# A nanobody against a carrier domain: one surface, side chain by side chain

The surface this nanobody covered was a helix and the loop-rich stretch after it, where hydrophobic side chains sat among acidic ones. It belonged to a carrier domain-containing protein from Paenibacillaceae, of which our sequence may be just one domain.

Target sequence: MTTHEKIGEIIGTVLEIDADRMSQVAGDDALNDLGMDSLNCVDIVLSIEEEFDVIFNDEELLLENLNTINKLAETVEQKLGLHSVT

Starting nanobody: QVQLVESGGGVVQPGRSLRLSCAASGSYFYIVIVGWYRQAPGKQRELVASIDILLGTINYADSVKGRFTISRDNSKNTMYLQMNSLKPEDTAVYYCYAEVVRRDSSGKAVAEDYWGQGTQVTVSS

Structure prediction before any mutation:
């Protein structure tokens, strides 16, 4: 499974959205419109950290970095070194 | 286990400034809200200033707007309250506050509130 697909499963589990509905969530859809709040947002982050063996820092815990599947996947891929830098 | 330690309180004259510090320590914690509360003798504890970490928003009590500034160290282990133009009405015990999320022994995420011991601020001529 891709990083995006694993993150989508985690979000669906935490927000209690079934797999059929989660398959229709676009990567840039705002997660706070789907019921993400401060507590369950941290629950999503903790589940991602466990799944991928990464640690989010405080700047990554801002809504602008957490509010879509694409942003979460980008952060995880950077921490895993899947996006090479200069 | 999260520990909050305040410092910077004291006795000052009206119109002067103080800066309160709050050092957070512990492992496996993610802070979702930080803030300062105060309690004057015989009064209820009231919010002074807070930061919602997720939203990046800062809230101040009306009585301190324009005079007090909450901030965080970029290392994220220390929070500050800059208190300018102090008035006798600001006299209180000031408490550092954090709402954190950690995992318990079963691996579940739990939200916990942490309070410092308090630091006395006295504004008196």
């Amino acid at each position: 499974m891709t990083t995006h697909e694993k993150i989508g499963e985690i979000i669906g589990t935490v927000l209690e959205i079934d797999a059929d509905r989660m398959s229709q969530v676009a990567g840039d859809d705002a997660l706070n419109d789907l019921g993400m709040d401060s507590l369950n947002c941290v629950d999503i982050v903790l589940s991602i950290e466990e799944e991928f063996d990464v640690i989010f820092n405080d700047e990554e815990l801002l809504l602008e970095n957490l509010n879509t599947i694409n942003k979460l996947a980008e952060t995880v891929e950077q921490k895993l070194g899947l996006h090479s830098v200069t | 286990q999260v520990q909050l330690v305040e410092s910077g309180g004291g006795v000052v004259q009206p119109g002067r400034s103080l800066r309160l510090s709050c050092a957070a320590s512990g492992s496996y914690f993610y802070i979702v809200i930080v803030g300062w509360y105060r309690q004057a003798p015989g009064k209820q504890r009231e919010l002074v200033a807070s930061i919602d970490i997720l939203l990046g928003t800062i809230n101040y009590a009306d009585s301190v707007k324009g005079r007090f500034t909450i901030s965080r160290d970029n290392s994220k282990n220390t929070m500050y309250l800059q208190m300018n133009s102090l008035k006798p009405e600001d006299t209180a015990v000031y408490y550092c506050y954090a709402e954190v999320v950690r995992r318990d022994s079963s691996g579940k995420a739990v939200a916990e509130d942490y309070w410092g011991q308090g630091t006395q601020v006295t504004v008196s001529s």

Numbering runs sequentially along each chain, with no antibody scheme. All structures and changes in binding were computed, and none was confirmed by measurement.

Let us walk across the starting interface. The binder's CDR1 placed Tyr30 against the target's Leu46, Glu49 and Leu61, while Leu54 in CDR2 met target Ser38 and Leu63. From CDR3, Val101 lay on target Leu39 and Val42, Ala109 on Asp43, and Arg103 reached Leu46 and Glu50. Framework residues Arg72 and Lys76 met target Asp58.

Each variant was made from, and compared with, the best design so far, which we will call the incumbent.

## p.Arg103Phe

The CDR3 mutation p.Arg103Phe scored below the starting design. The arginine had leaned on target Leu46 and formed a salt bridge with Glu50; with phenylalanine, the complex could not be modelled reliably. An aromatic ring might suit a leucine, but it cannot pair with a carboxylate, so the lost charge was the likely problem.

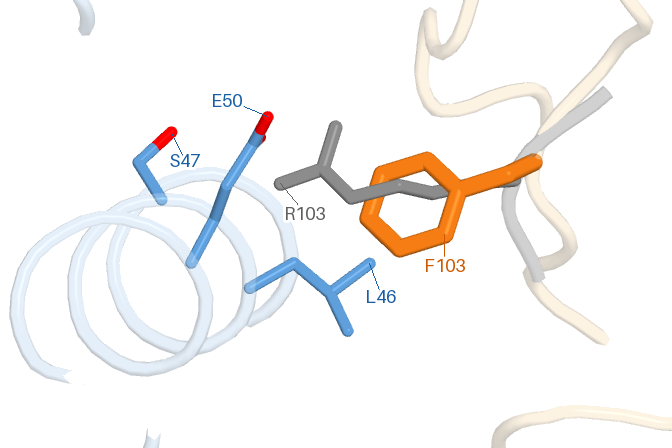
The p.Arg103Phe mutation near target Leu46, Ser47 and Glu50, with the old side chain gray, the new one orange and target residues blue. Only one of the repeated predictions is pictured each time, with dashes for its possible hydrogen bonds; the text counts only contacts that most of the models share.

## p.Tyr30His and p.Val32Ile

Together in CDR1, p.Tyr30His and p.Val32Ile were predicted to strengthen binding greatly, giving us a new incumbent. His30 kept the tyrosine's contacts with target Leu46, Glu49 and Leu61, including the hydrogen bond to Glu49, and added Val42 and Phe56. Binder position 32 only grazed Val42 in either form. Perhaps the smaller ring settled more snugly, although neither mutation was tested alone.

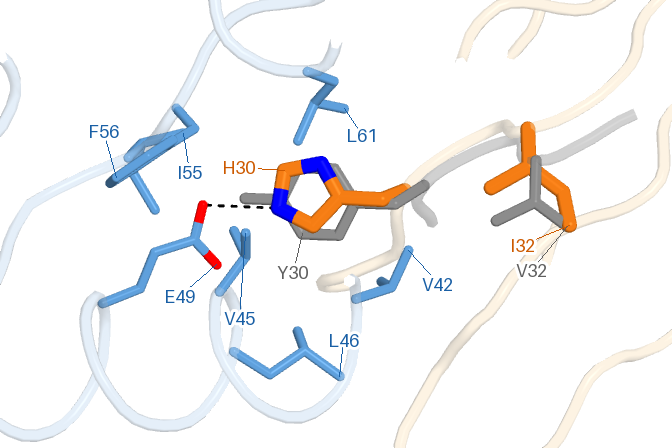
The p.Tyr30His and p.Val32Ile mutations with target Val42, Leu46, Glu49, Phe56 and Leu61.

## p.Tyr28Gln and p.Arg103Trp

Combining p.Tyr28Gln in CDR1 with p.Arg103Trp in CDR3 came out far behind in the prediction. In the incumbent, Tyr28 only brushed target Ile55, but Arg103 now formed salt bridges with both Asp43 and Glu50 and a hydrogen bond with Ser47. The variant had no dependable placement. Tryptophan could not replace those charge pairs, though the glutamine may also have mattered.

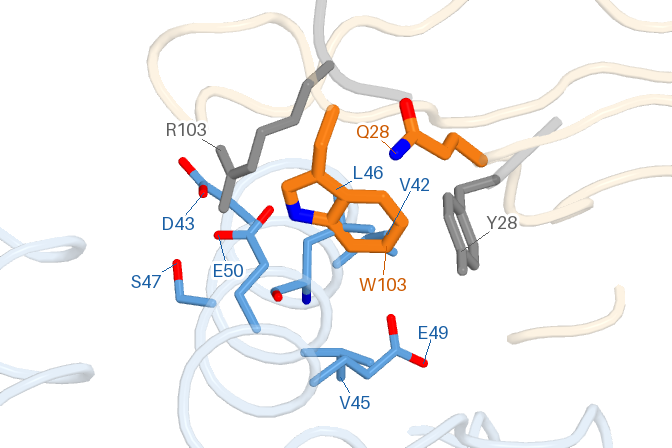
The p.Tyr28Gln and p.Arg103Trp variant laid onto the earlier pose, near target Asp43, Leu46, Glu49 and Glu50.

## p.Ile53Leu and p.Arg103Leu

The variant carrying p.Ile53Leu in CDR2 and p.Arg103Leu scored far below the incumbent. Ile53 had rested against target Asp58, and its replacement branched at a different carbon. Leu103, meanwhile, offered no charge to the target's acids. With no trustworthy model of the complex, their shares stayed unclear.

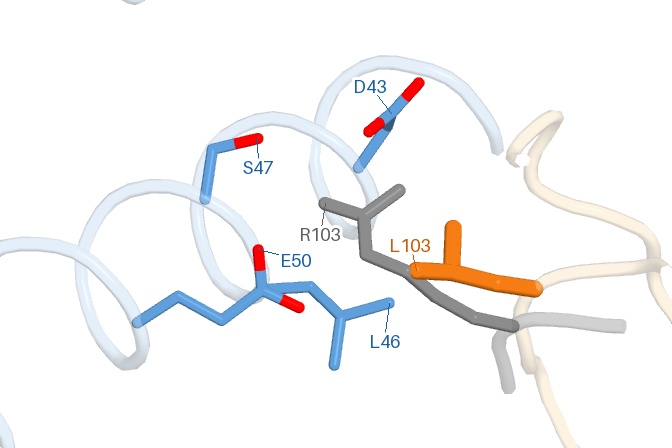
The p.Arg103Leu mutation laid onto the earlier pose, beside target Asp43, Leu46, Ser47 and Glu50.

## p.Leu54Gln and p.Arg102Gly

Pairing p.Leu54Gln in CDR2 with p.Arg102Gly in CDR3 was predicted to weaken binding. The nanobody also adopted a different pose. Leu54 had touched target Ser38, Val42, Leu61 and Leu63, whereas Gln54 held only Leu63, through packing and a hydrogen bond to its backbone. Binder position 102 lost its faint contact with Leu46. Either mutation could have caused the shift.

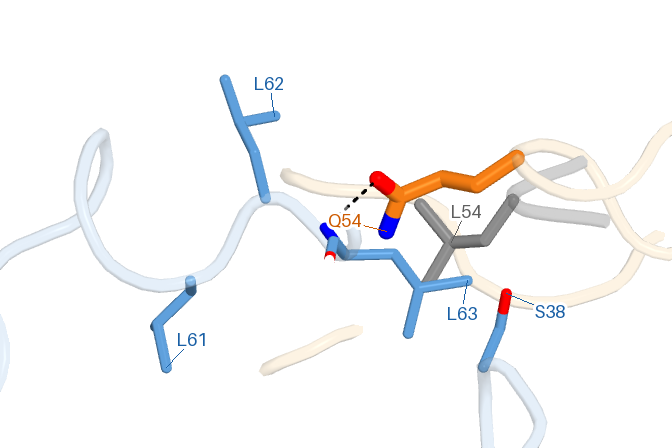
The p.Leu54Gln mutation, with the old binder laid onto the new pose, near target Ser38, Leu61, Leu62 and Leu63.

## p.Leu54Gln

On its own, p.Leu54Gln came out ahead in the prediction and was carried forward. The glutamine gave up target Val42 and Leu61 but still lay against Ser38 and Leu63, preserving the main-chain hydrogen bond with Leu63. It also gained a hydrogen bond to the Ser38 backbone, which plausibly outweighed the lost packing. That pointed to Gly102 as the previous variant's liability, perhaps because it loosened CDR3.

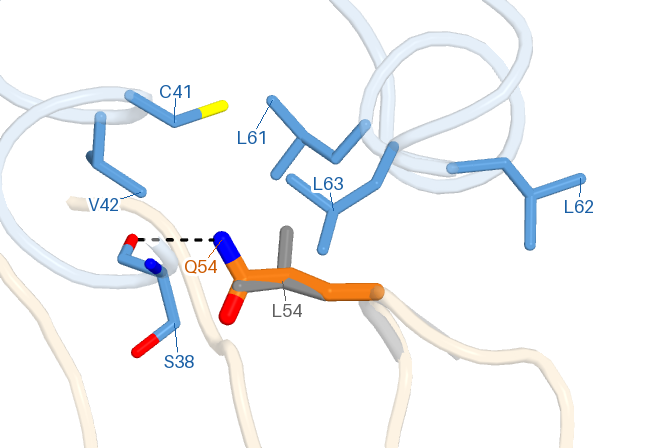
The p.Leu54Gln mutation among target Ser38, Val42, Leu61 and Leu63.

## p.Ile31Ala and p.Arg102Leu

With p.Ile31Ala in CDR1 and p.Arg102Leu in CDR3, the design scored above the incumbent and replaced it. Before and after, these positions merely skimmed target Leu61 and Leu46, respectively. Framework Arg72 gained packing against target Asp58, suggesting a subtle adjustment, but the mutated residues' own contacts did not explain the gain.

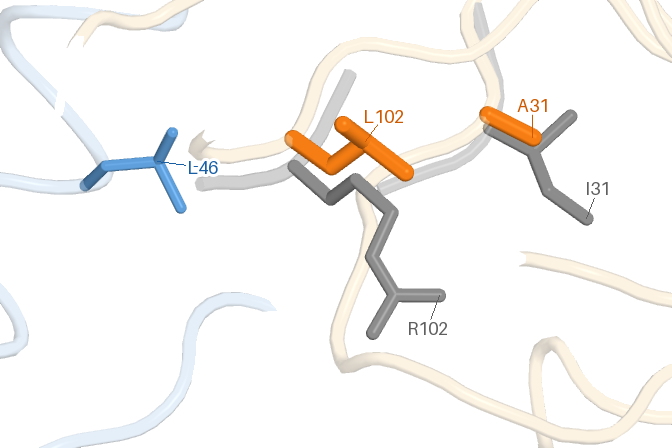
The p.Ile31Ala and p.Arg102Leu mutations, with target Leu46.

## p.Leu102Arg and p.Val110Ile

Two CDR3 mutations, the reversion p.Leu102Arg and p.Val110Ile, were predicted to weaken binding sharply. The two positions stayed at the fringes of target Leu46 and Leu39, and binder Tyr28 even gained contact with Ile55. Those contacts left the loss unexplained; an effect on loop shape was one possibility.

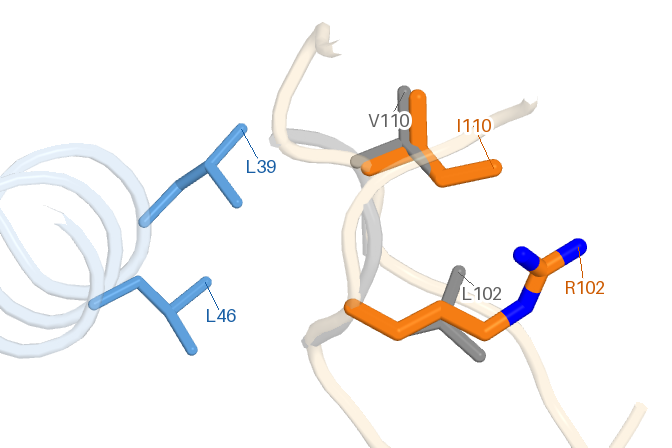
The p.Leu102Arg and p.Val110Ile mutations near target Leu39 and Leu46.

## p.Ile53Leu and p.Ala111Pro

Next, p.Ile53Leu with the CDR3 mutation p.Ala111Pro fell far behind in the prediction. Where Ile53 had sat firmly on target Asp58, leucine only brushed Asp58, Leu61 and Leu62, and binder Arg72 lost its packing on Asp58 too. Pro111 made fuller contact with target Leu39 than alanine had. Either the looser hold on Asp58 or proline's constrained backbone could have outweighed that.

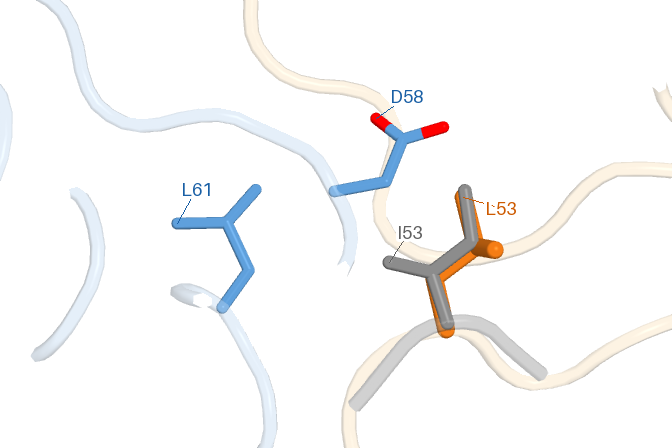
The p.Ile53Leu mutation beside target Asp58 and Leu61.

## p.Val101Arg

A single CDR3 mutation, p.Val101Arg, scored far below the incumbent. Arg101 kept the valine's contacts with target Leu39 and Val42 and formed a salt bridge with Asp43. But look at its neighbour: binder Arg103 lost its own bridge to Asp43. Arg72 also stopped packing on target Asp58, although Ile32 and Arg103 gained some packing. The new charge seemed to compete for an acid already paired, while occupying a hydrophobic spot.

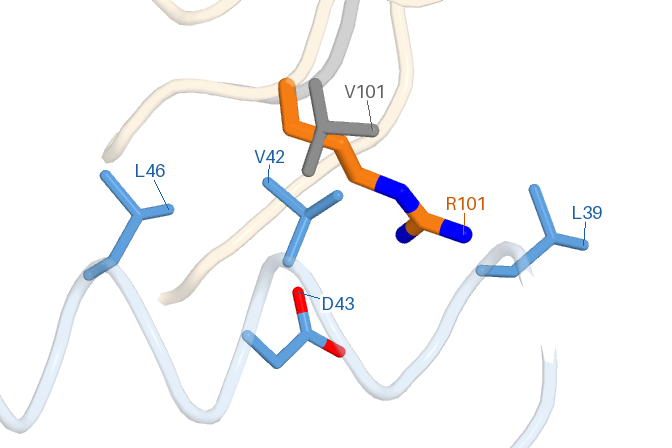
The p.Val101Arg mutation with target Leu39, Val42, Asp43 and Leu46.

## p.Gln54Leu and p.Leu102Tyr

A large drop in binding was predicted for p.Gln54Leu with p.Leu102Tyr. Leucine regained target Leu61 but gave up the hydrogen bond to the Ser38 backbone, and binder Arg72 lost packing on Asp58. Tyr102, like the leucine before it, hardly reached target Leu46. This fitted the earlier preference for Gln54, without clearing the tyrosine.

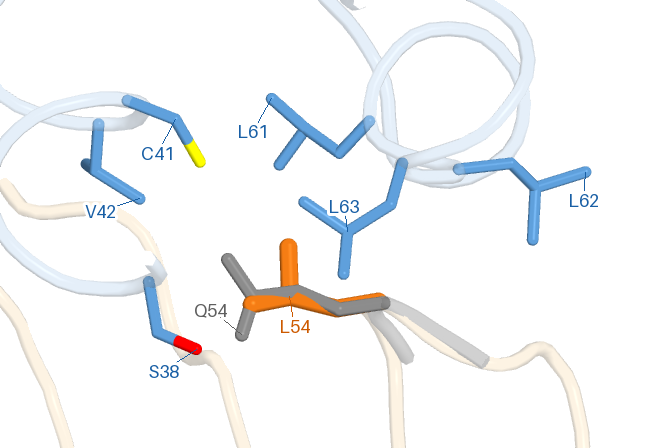
The p.Gln54Leu mutation near target Ser38, Leu61 and Leu63.

## p.Ile32Thr and p.Arg103Ser

The pair p.Ile32Thr and p.Arg103Ser came out far behind in the prediction. Position 32 remained marginal to target Val42. Ser103, short and uncharged, lost both salt bridges and the hydrogen bond to target Ser47, keeping just a trace of contact with Leu46. Binder Tyr28 also came off Leu46. Losing arginine was the likelier cause, though it was not isolated here.

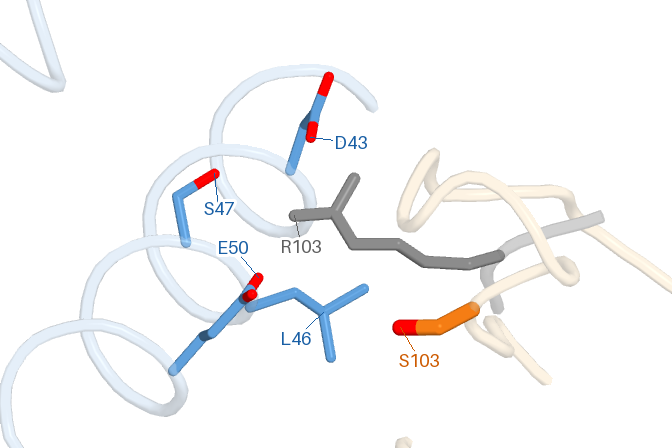
The p.Arg103Ser mutation facing target Asp43, Leu46, Ser47 and Glu50.

## p.Ala109Gly

Removing one methyl group from CDR3, through p.Ala109Gly, was predicted to weaken binding. Alanine had nestled against target Asp43; glycine offered a backbone hydrogen bond to it instead. That bond apparently did not repay the lost packing and added flexibility.

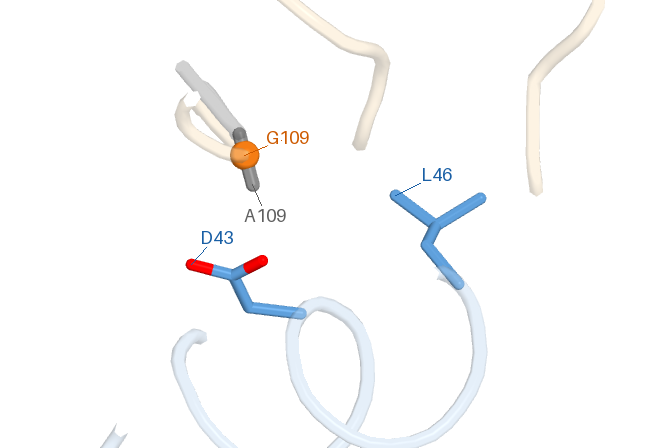
The p.Ala109Gly mutation near target Asp43 and Leu46.

## p.Ile53Val and p.Leu55Phe

In CDR2, p.Ile53Val with p.Leu55Phe scored far below the incumbent. The first shortened the side chain resting on target Asp58, and the second enlarged one that had only skirted Leu62 and Leu63. No convincing complex emerged, so lost packing and crowding both remained guesses.

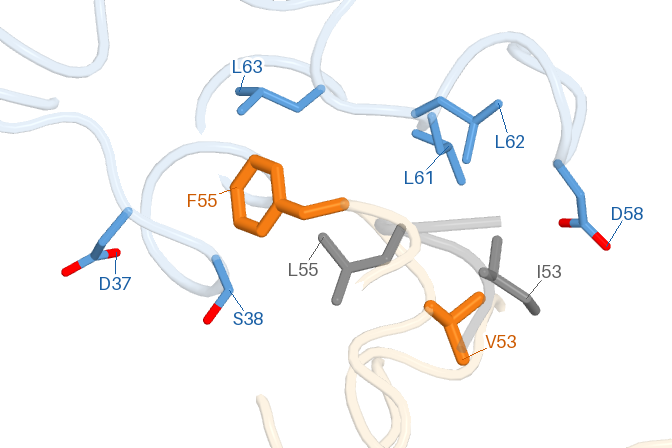
The p.Ile53Val and p.Leu55Phe mutations with target Ser38, Asp58, Leu62 and Leu63.

## p.Gly56Asp and p.Ala109Pro

Binding was predicted to weaken greatly with p.Gly56Asp in CDR2 and p.Ala109Pro in CDR3. Asp56 lay more fully against target Leu62 than glycine had, and Pro109 retained alanine's contact with Asp43. The contacts alone did not account for this. Negative charge near an acidic surface, or backbone strain in either loop, might have been responsible.

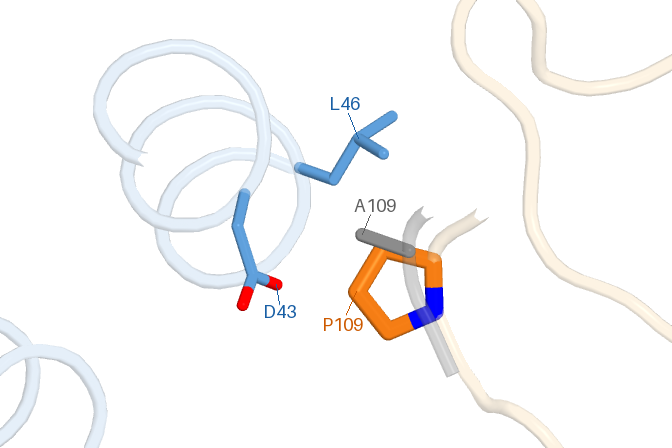
The p.Ala109Pro mutation beside target Asp43 and Leu46.

## p.Ile53Thr and p.Val101Leu

The combination of p.Ile53Thr and p.Val101Leu finished far behind in the prediction. Threonine was smaller and more polar than the isoleucine on target Asp58, and leucine was longer than the valine on Leu39 and Val42. Either might have spoiled the fit, but the pose was too uncertain to tell.

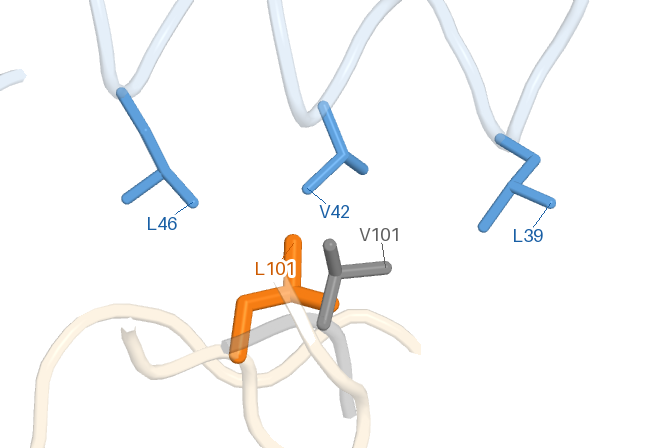
The p.Val101Leu mutation near target Leu39, Val42 and Leu46.

## p.Val101Gly

Deleting a side chain with p.Val101Gly scored below the incumbent. Glycine lost target Leu39 and scarcely reached Val42. Binder Ile32 gained packing on Val42, while Gln54 lost its packing on Leu63. The simplest reading was that valine had covered a hydrophobic patch which glycine left exposed.

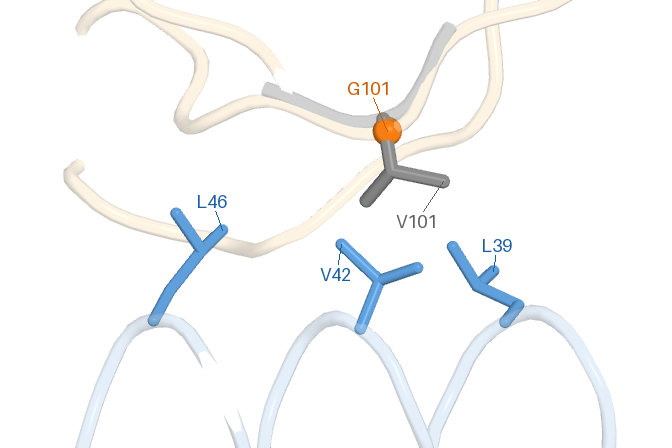
The p.Val101Gly mutation with target Leu39, Val42 and Leu46.

## p.Val110Thr

Swapping a methyl for a hydroxyl, p.Val110Thr was predicted to weaken binding substantially. Valine had only grazed target Leu39, and threonine made no lasting contact. Yet over in CDR1, Tyr28 lost packing on target Leu46 and Glu49, and His30 lost Val42. Val110 may therefore have helped hold the binding loops in place.

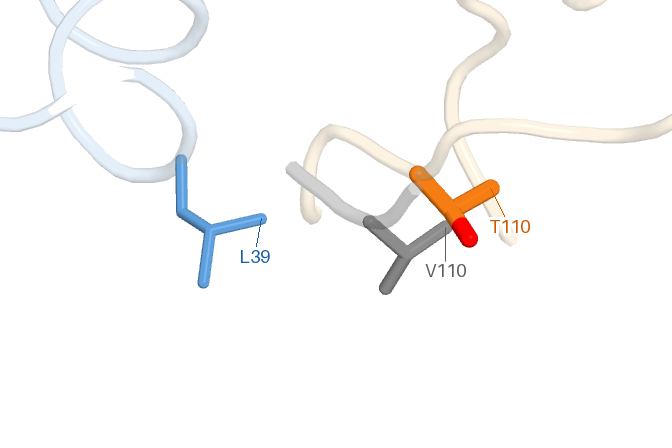
The p.Val110Thr mutation near target Leu39.

## What the target asked of a binder

The best design carried p.Tyr30His, p.Ile31Ala, p.Val32Ile, p.Leu54Gln and p.Arg102Leu. It scored far above the start, with a confidently modelled interface.

Final nanobody: QVQLVESGGGVVQPGRSLRLSCAASGSYFHAIIVGWYRQAPGKQRELVASIDIQLGTINYADSVKGRFTISRDNSKNTMYLQMNSLKPEDTAVYYCYAEVVLRDSSGKAVAEDYWGQGTQVTVSS

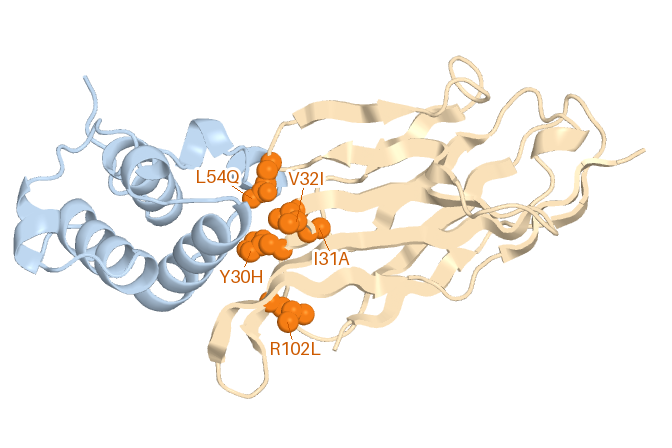
The whole final complex, with the target pale blue, the binder pale orange and side chains that differ from the start as orange spheres.

So what did the predictions favor? Along the target's helix, they favored arginine at binder position 103, bridging Asp43 and Glu50 and hydrogen-bonding to Ser47. They favored compact hydrophobic side chains nearby: Val101 on target Leu39 and Val42, and Ala109 against Asp43. In CDR1, the best design used rings that could both pack and hydrogen-bond, with Tyr28 and His30 sharing target Leu46 and Glu49, and His30 also reaching Val42, Phe56 and Leu61.

In CDR2, the predictions preferred glutamine to leucine at position 54, where its amide could reach the target's Ser38 backbone. Binder Ile53 and framework Arg72 held target Asp58. Every variant replacing Ile53 scored far lower, though each carried a second mutation.

The predictions argued against removing the charge at binder position 103, adding a competing arginine at 101, or putting glycine at 101, 102 or 109. Both proline-containing variants also fell behind, with the cause unresolved. And they favored keeping Val110, a residue that hardly met the target yet appeared to support those that did.